# Mutating a nanobody against a DUF6993 protein

The target was the DUF6993 domain-containing protein from Micrococcaceae.

Target sequence, possibly one domain of the protein: MATTSAVESTLKTLAAGNPKPDRETLRAALVSAGIPEANVEVSVSRTPTGLEVDAMEAAALAGESCVMGQIRDGGVVVTVLPVLATGKCFVGDSR

Starting nanobody, numbered sequentially along the chain: EVQLVESGGGVVQPGGSLRLSCVASRIPFSTVIFAWYRQTPGNQRDWLATIISKDHASYADSVKGRFTVSRDNAKNTVYLQMNSLRPEDTALYYCRDLNNNYWGQGTLVTVSS

A model of the two together, with the target as the first chain:
Amino acid sequence: MATTSAVESTLKTLAAGNPKPDRETLRAALVSAGIPEANVEVSVSRTPTGLEVDAMEAAALAGESCVMGQIRDGGVVVTVLPVLATGKCFVGDSR
Amino acid sequence: EVQLVESGGGVVQPGGSLRLSCVASRIPFSTVIFAWYRQTPGNQRDWLATIISKDHASYADSVKGRFTVSRDNAKNTVYLQMNSLRPEDTALYYCRDLNNNYWGQGTLVTVSS
């Protein structure tokens, strides 16, 4: 999935430069990589497991899927999940 | 092959300013994310700033408010404007193409009275 590759490479690029990019840096990088701004969401939320919040999270809407990316301790994890019923990728406040 | 060439380094007094340039060739410049680093002898290269687009950059706390990164896509050039320089800013300064992991050869900045 081309969106998955774009999210993964973008987050790895940012983490290589600075392991804790801020939310607006994450958003700007994903848009610069070609993901429409309307399809990008960013969050500083805790992971679903309740782990403490040094993880940076971003998502890209791709059709019926959300490509979820997380930067933790300089590592990058990408996961594909179904889009929520709201049409969004994150629940609640995803500024 | 990609080439990154830094320039603009030199000797400056404390409180002074310098503008570094990084000219890139043989890359699709406008889509590349660039960063500036510096290195003192015996130490790892320290991240200073990342520039994503002409309107988006981020900075290390140590230089925030004193250094400004910018880019000119028409000239394939990234700049680092360094103001209020201090002796601890003395280092070899590098630009880096973060997408392709290319480094320049560096330009030396010496801040000394």
């Amino acid at each position: 999935m081309a969106t998955t590759s774009a999210v993964e490479s973008t987050l790895k690029t940012l983490a290589a430069g600075n392991p804790k990019p801020d939310r607006e840096t994450l958003r700007a990088a994903l848009v610069s990589a070609g993901i429409p701004e309307a399809n990008v969401e960013v969050s500083v939320s805790r992971t679903p497991t309740g782990l403490e919040v040094d993880a940076m999270e971003a998502a890209a809407l791709a059709g019926e899927s959300c490509v979820m990316g997380q930067i933790r301790d300089g590592g990058v994890v990408v996961t594909v999940l179904p889009v929520l019923a709201t049409g969004k990728c994150f629940v609640g406040d995803s500024r | 092959e990609v080439q990154l060439v830094e320039s603009g380094g030199g000797v400056v007094q404390p409180g002074g300013s310098l503008r570094l340039s990084c000219v890139a060739s043989r890359i699709p410049f406008s889509t590349v994310i660039f960063a500036w680093y510096r290195q003192t002898p015996g130490n790892q290269r320290d991240w200073l700033a990342t520039i994503i687009s002409k309107d988006h950059a981020s900075y290390a706390d140590s230089v925030k408010g004193r250094f400004t990164v910018s880019r000119d896509n028409a000239k394939n050039t990234v700049y680092l404007q360094m103001n209020s320089l201090r002796p601890e800013d003395t280092a070899l300064y590098y630009c880096r193409d973060l997408n392709n992991n290319y480094w320049g050869q560096g330009t030396l900045v010496t801040v000394s009275s």

All structures and binding outcomes here were computed, and none was tested by experiment.

## Step 1: I to W at position 52

Mutating I to W at position 52 yielded a binder predicted to grip the target less firmly than the starting design, the initial baseline. In CDR2, I52 had nestled against the target's helical residues L14, T25, A28 and A29. The variant could not be placed reliably, suggesting that an indole was a poor fit there.

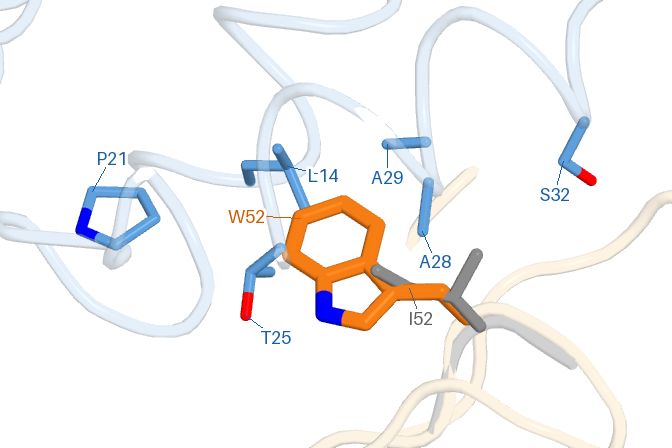
I to W at position 52, overlaid on the earlier pose near target L14, T25, A28 and A29, with the old side chain gray, the new one orange and target residues blue. In every panel, a dashed line is a polar contact in that particular model; the text counts only contacts that most of the models share.

## Step 2: R to Q at position 96

Next came R to Q at position 96, which was predicted to reduce binding. This CDR3 arginine had only grazed target A16, yet the glutamine variant had no dependable pose. So faint a contact did not explain the loss.

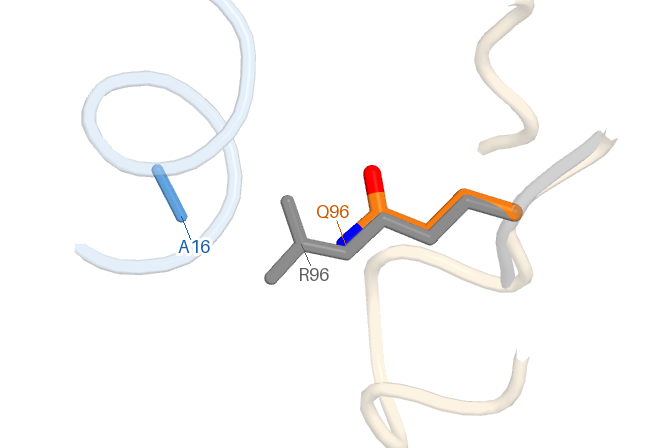
R to Q at position 96, overlaid on the earlier pose beside target A16.

## Step 3: I to M at position 33 and R to M at position 96

For predicted binding, combining I to M at position 33 with R to M at position 96 was detrimental. I33, in CDR1, had rested on target T13, and R96 had brushed target A16. With flexible methionines in both places the binding mode became uncertain, and either could have been responsible.

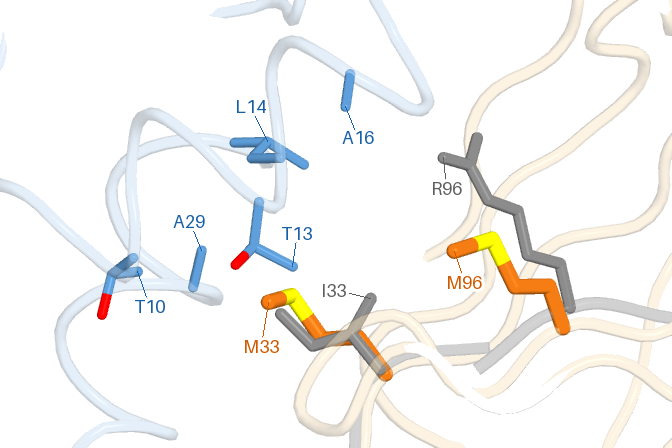
The methionine mutations at positions 33 and 96, with target T10, T13, L14, A16 and A29.

## Step 4: I to L at position 52

Changing I to L at position 52 gave a binder expected to hold the target less firmly than the baseline. Isoleucine's fit against target L14, T25, A28 and A29 gave way to an unresolved pose. Leucine is the same size but branches farther from the backbone, so shape appeared to matter here beyond simple hydrophobicity.

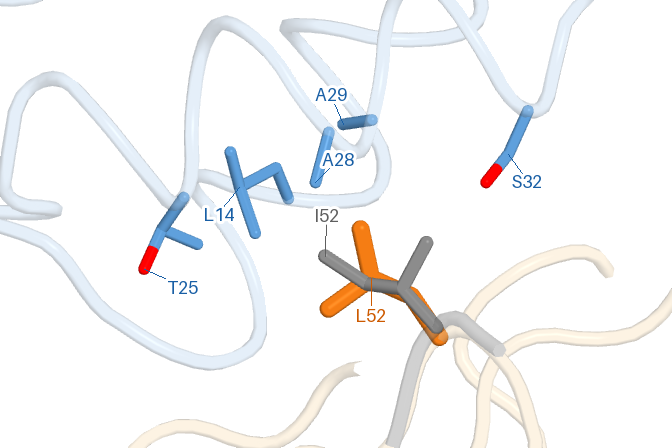
I to L at position 52, with target L14, T25, A28 and A29.

## Step 5: I to F at position 33 and S to G at position 53

With I to F at position 33 and S to G at position 53, the prediction was enhanced binding, and both entered the baseline. Where I33 had met only target T13, F33 also reached T10 and A29, bridging the helices. In CDR2, S53 had made no lasting contact, while G53 skimmed target S32. The binder's I52 lost target T25.

A broad ring plausibly suited these small, partly nonpolar side chains, though its contribution was not separated from glycine's.

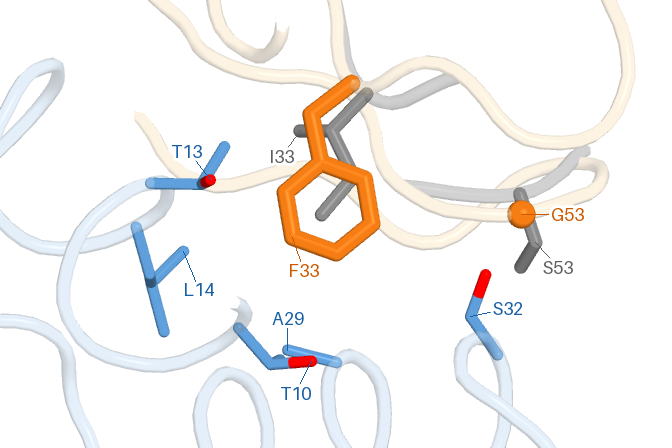
I to F at position 33 and S to G at position 53, with target T10, T13, A29 and S32.

## Step 6: H to Y at position 56, S to D at position 58 and N to D at position 99

Together, H to Y at position 56, S to D at position 58 and N to D at position 99 were beneficial for predicted binding, and all were kept. In CDR2, H56 had lain against target E24, T25 and A28 and hydrogen-bonded to T25. Y56 gave up E24, retained the rest and added a hydrogen bond to the T25 backbone.

Nearby, D58 pressed on target T25, which S58 had only brushed, but brought its negative charge close to target D22. In CDR3, D99 made weaker contact with target T13 than N99 had. The binder's F33 also lost target T10, and its I52 lost L14 and A28. Closer engagement of T25 may have outweighed these costs, but no single mutation could be credited.

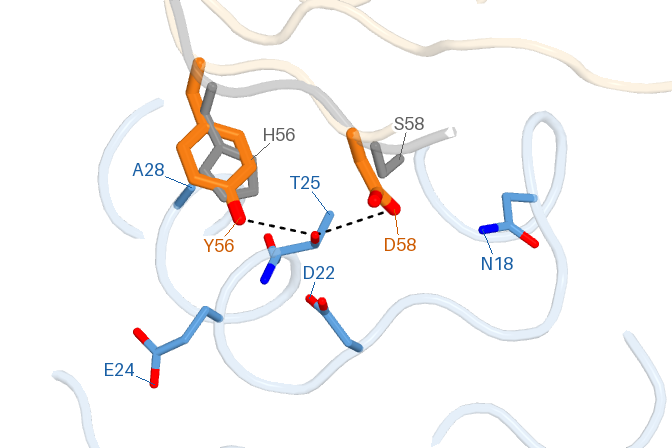
The mutations at positions 56, 58 and 99, with target D22, E24, T25 and A28.

## Step 7: T to I at position 31

T to I at position 31 yielded a binder predicted to grip about as firmly as the baseline, which stayed unchanged. Neither residue at this CDR1 position engaged the target consistently, so the extra nonpolar surface apparently had nothing to cover.

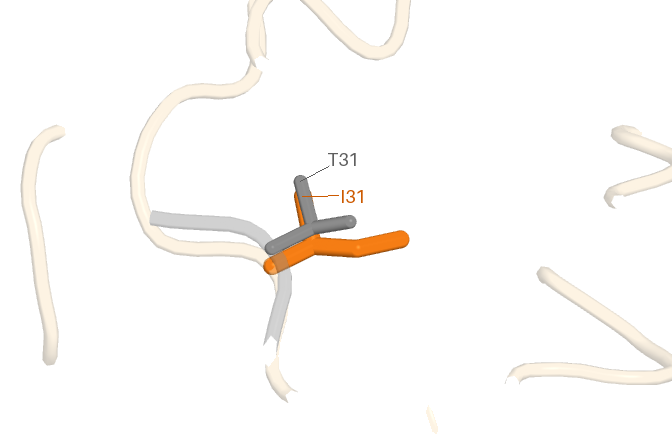
T to I at position 31, with no target residue close enough to draw.

## Step 8: N to D at position 101

For N to D at position 101, the computed verdict was essentially no effect on binding. This CDR3 site made no sustained target contact as either amide or carboxylate, and N101 was retained.

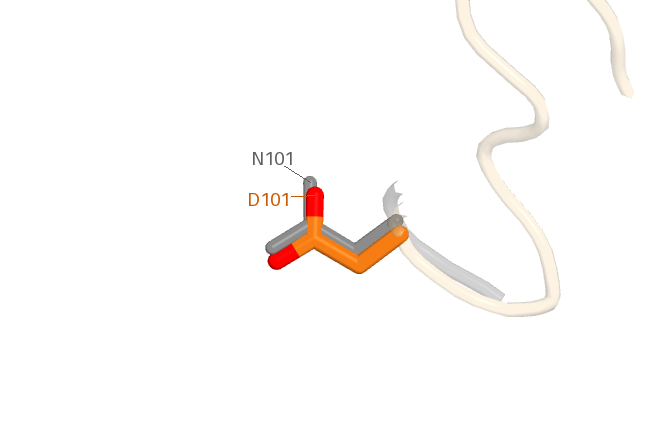
N to D at position 101, with no target residue within drawing range.

## Step 9: D to Y at position 58

For modelled binding, D to Y at position 58 was strongly detrimental. Tyrosine removed the like-charge pairing with target D22, kept T25, reached L14 and N18, and hydrogen-bonded to N18. The binder's F33 regained target T10, while its framework W47 lost target G17.

These mostly attractive changes did not account for the large drop. The ring may have unsettled W47's seating, but the added contacts were clearly no guarantee of a better design.

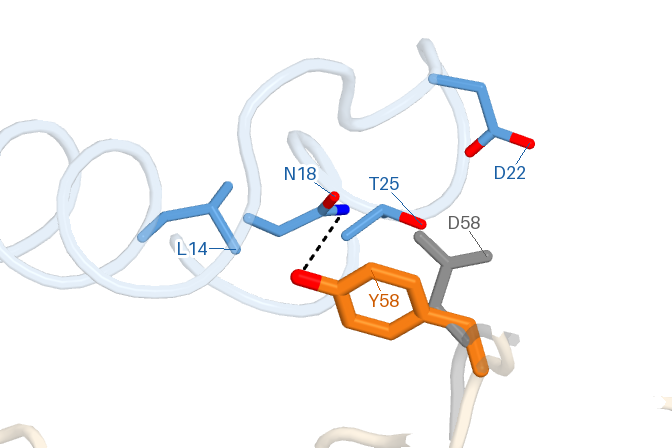
D to Y at position 58, with target L14, N18, D22 and T25.

## Step 10: Y to R at position 56

Y to R at position 56 produced a binder expected to grip less firmly than the baseline. Arginine formed a salt bridge with target D22, lay against E24 and A28, and still hydrogen-bonded to T25. The binder's D58 no longer crowded D22, and its V32 picked up target S32.

However, tyrosine's packing against target T25 and its bond to that residue's backbone were gone. A rigid ring seated on the helix seemed to be worth more than a flexible side chain's charge pairing.

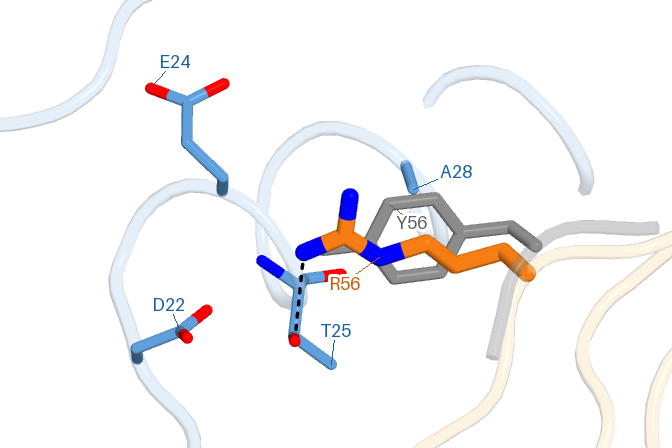
Y to R at position 56, with target D22, E24, T25 and A28.

## Step 11: I to V at position 52 and L to F at position 98

The pairing of I to V at position 52 with L to F at position 98 was predicted to reduce binding sharply. I52 had been touching target A29, while L98 in CDR3 covered target A16 and G17. No convincing pose emerged. Valine may have left a gap, or phenylalanine may have crowded the flat helix surface, and this step could not distinguish the two.

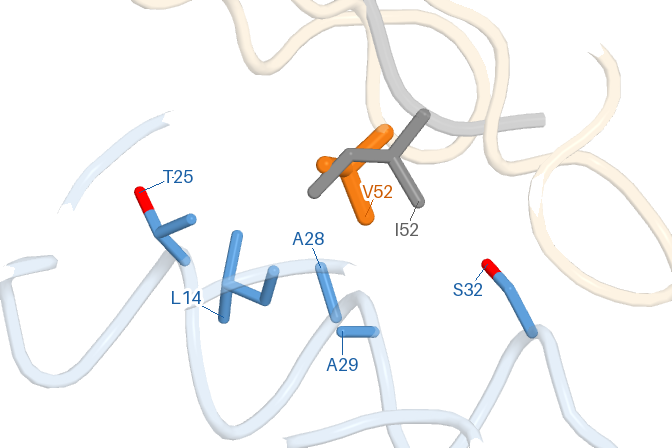
I to V at position 52, with target L14, T25, A28 and A29.

## Step 12: I to L at position 52 and Y to K at position 56

For predicted binding, I to L at position 52 plus Y to K at position 56 was severely detrimental. The mutations replaced the residue touching target A29 and the ring anchored on T25 and A28, and the complex lost its defined arrangement. This agreed with the earlier results for leucine at 52 and a flexible cation at 56.

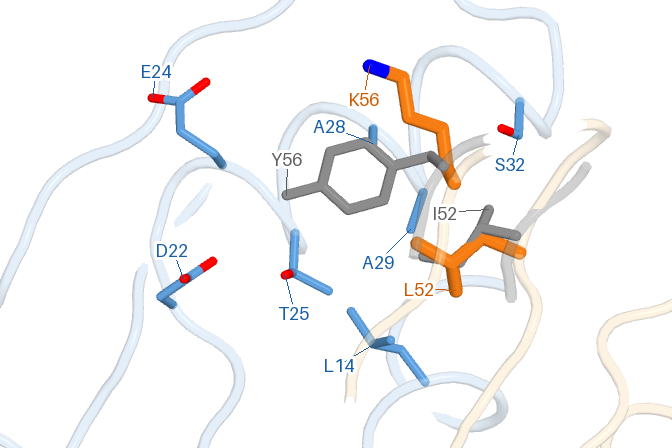
I to L at position 52 and Y to K at position 56, with target D22, T25, A28 and A29.

## Step 13: P to T at position 28

P to T at position 28 gave a binder modelled to hold on about as firmly as the baseline, and it was not adopted. Neither residue made regular target contact, and freeing this part of CDR1 from proline's constraint brought no evident benefit.

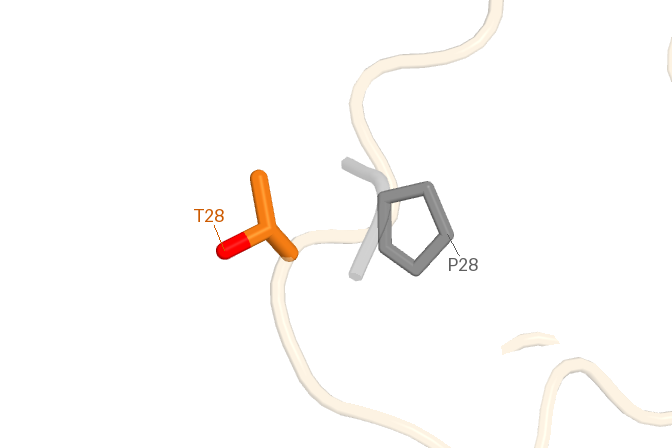
P to T at position 28, with no target residue near enough to show.

## Step 14: F to M at position 33 and I to H at position 52

For F to M at position 33 with I to H at position 52, the prediction was greatly reduced binding. F33 had covered target T13, L14 and A29, with I52 also meeting A29. The variant could not be positioned with confidence. Losing the phenyl ring while adding a polar imidazole probably disrupted this shared nonpolar patch.

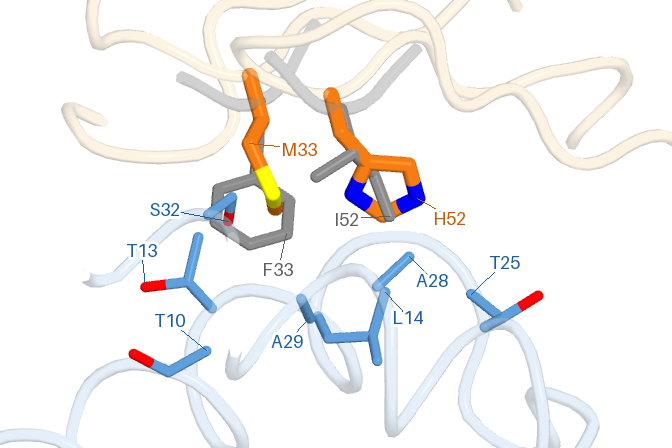
F to M at position 33 and I to H at position 52, overlaid on the earlier pose near target T13, L14 and A29.

## Step 15: F to L at position 34

For computed binding, F to L at position 34 was beneficial, and it joined the baseline. Neither residue at this CDR1 site had a persistent target contact, but others shifted. The binder's V32 gained target S32, its F33 recovered T10, and its D58 settled against N18 and no longer sat close to D22.

This position usually points into a nanobody's core, so the smaller side chain may have let the binding loops seat differently.

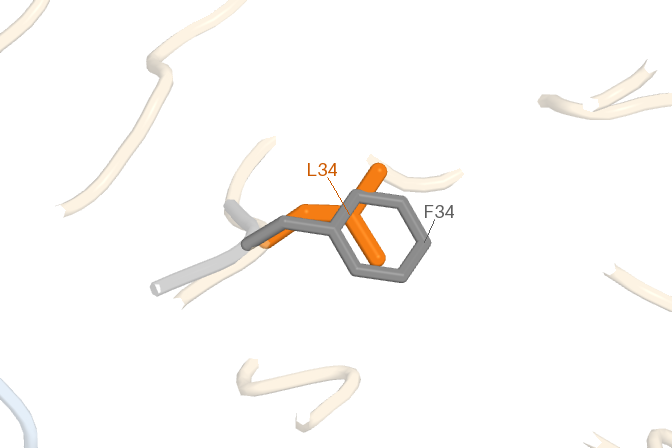
F to L at position 34, with no target residue close enough to appear.

## Step 16: F to Y at position 33 and D to E at position 99

F to Y at position 33 with D to E at position 99 yielded a binder predicted to grip less firmly than the baseline. Y33 kept target T13 and L14, lost T10, and traded packing on A29 for a hydrogen bond to its backbone. E99 leaned on target T13 more than D99 had.

The binder's I52 gained target L14 and its R96 bonded to the A16 backbone, but its V32 lost S32 and its D58 lost packing against N18. The added hydroxyl may have displaced the ring, although glutamate could also have contributed.

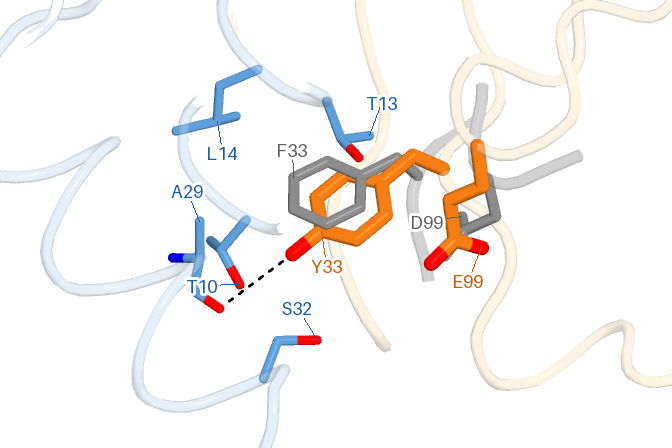
F to Y at position 33 and D to E at position 99, with target T10, T13, L14 and A29.

## Step 17: F to P at position 33

With F to P at position 33, the predicted result was a steep fall in binding. The ring spanning target T10, T13, L14 and A29 was removed, and no credible pose remained. Proline lacked that reach and may also have distorted the CDR1 backbone.

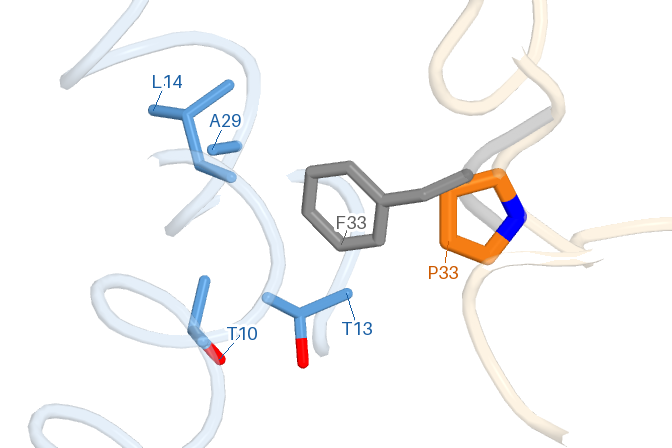
F to P at position 33, overlaid on the earlier pose near target T10, T13, L14 and A29.

## The final design and what the predictions favored

The best design came from step 15 and carried F33, L34, G53, Y56, D58 and D99. It had a confidently modelled interface and was predicted to bind far better than the starting nanobody.

Final sequence: EVQLVESGGGVVQPGGSLRLSCVASRIPFSTVFLAWYRQTPGNQRDWLATIIGKDYADYADSVKGRFTVSRDNAKNTVYLQMNSLRPEDTALYYCRDLDNNYWGQGTLVTVSS

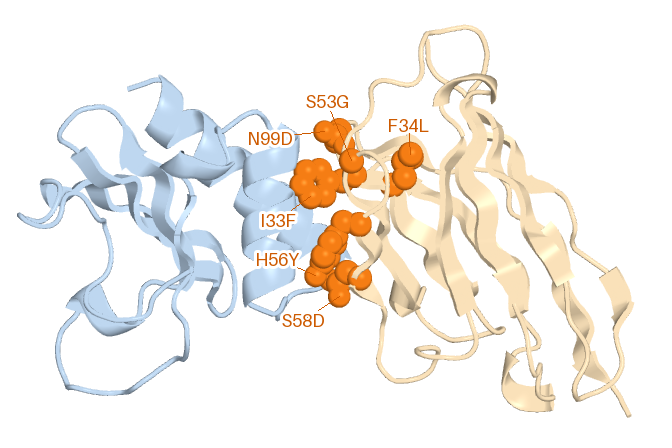
The final complex, with the target pale blue, the binder pale orange and side chains that differ from the start as orange spheres.

The predictions favored nonpolar side chains fitted to the target's helices. The binder's F33 spanned target T10, T13, L14 and A29, with I52 also on A29 and V32 on S32. Its L98 and W47 covered the stretch from target A16 to N18, and framework Y37 hydrogen-bonded to the A16 backbone.

Around target T25, they favored side chains that could both pack and hydrogen-bond: tyrosine at binder position 56, and a compact aspartate at 58 that also bonded to target N18. Leucine was preferred to phenylalanine at 34, and arginine was worth keeping at 96 despite its marginal contact.

They disfavored every tested design that replaced the binder's I52 or F33, along with tyrosine at 58 and a cation at 56, even one that reached target D22. The mutations at binder positions 28, 31 and 101, which made no stable contact, offered no predicted gain.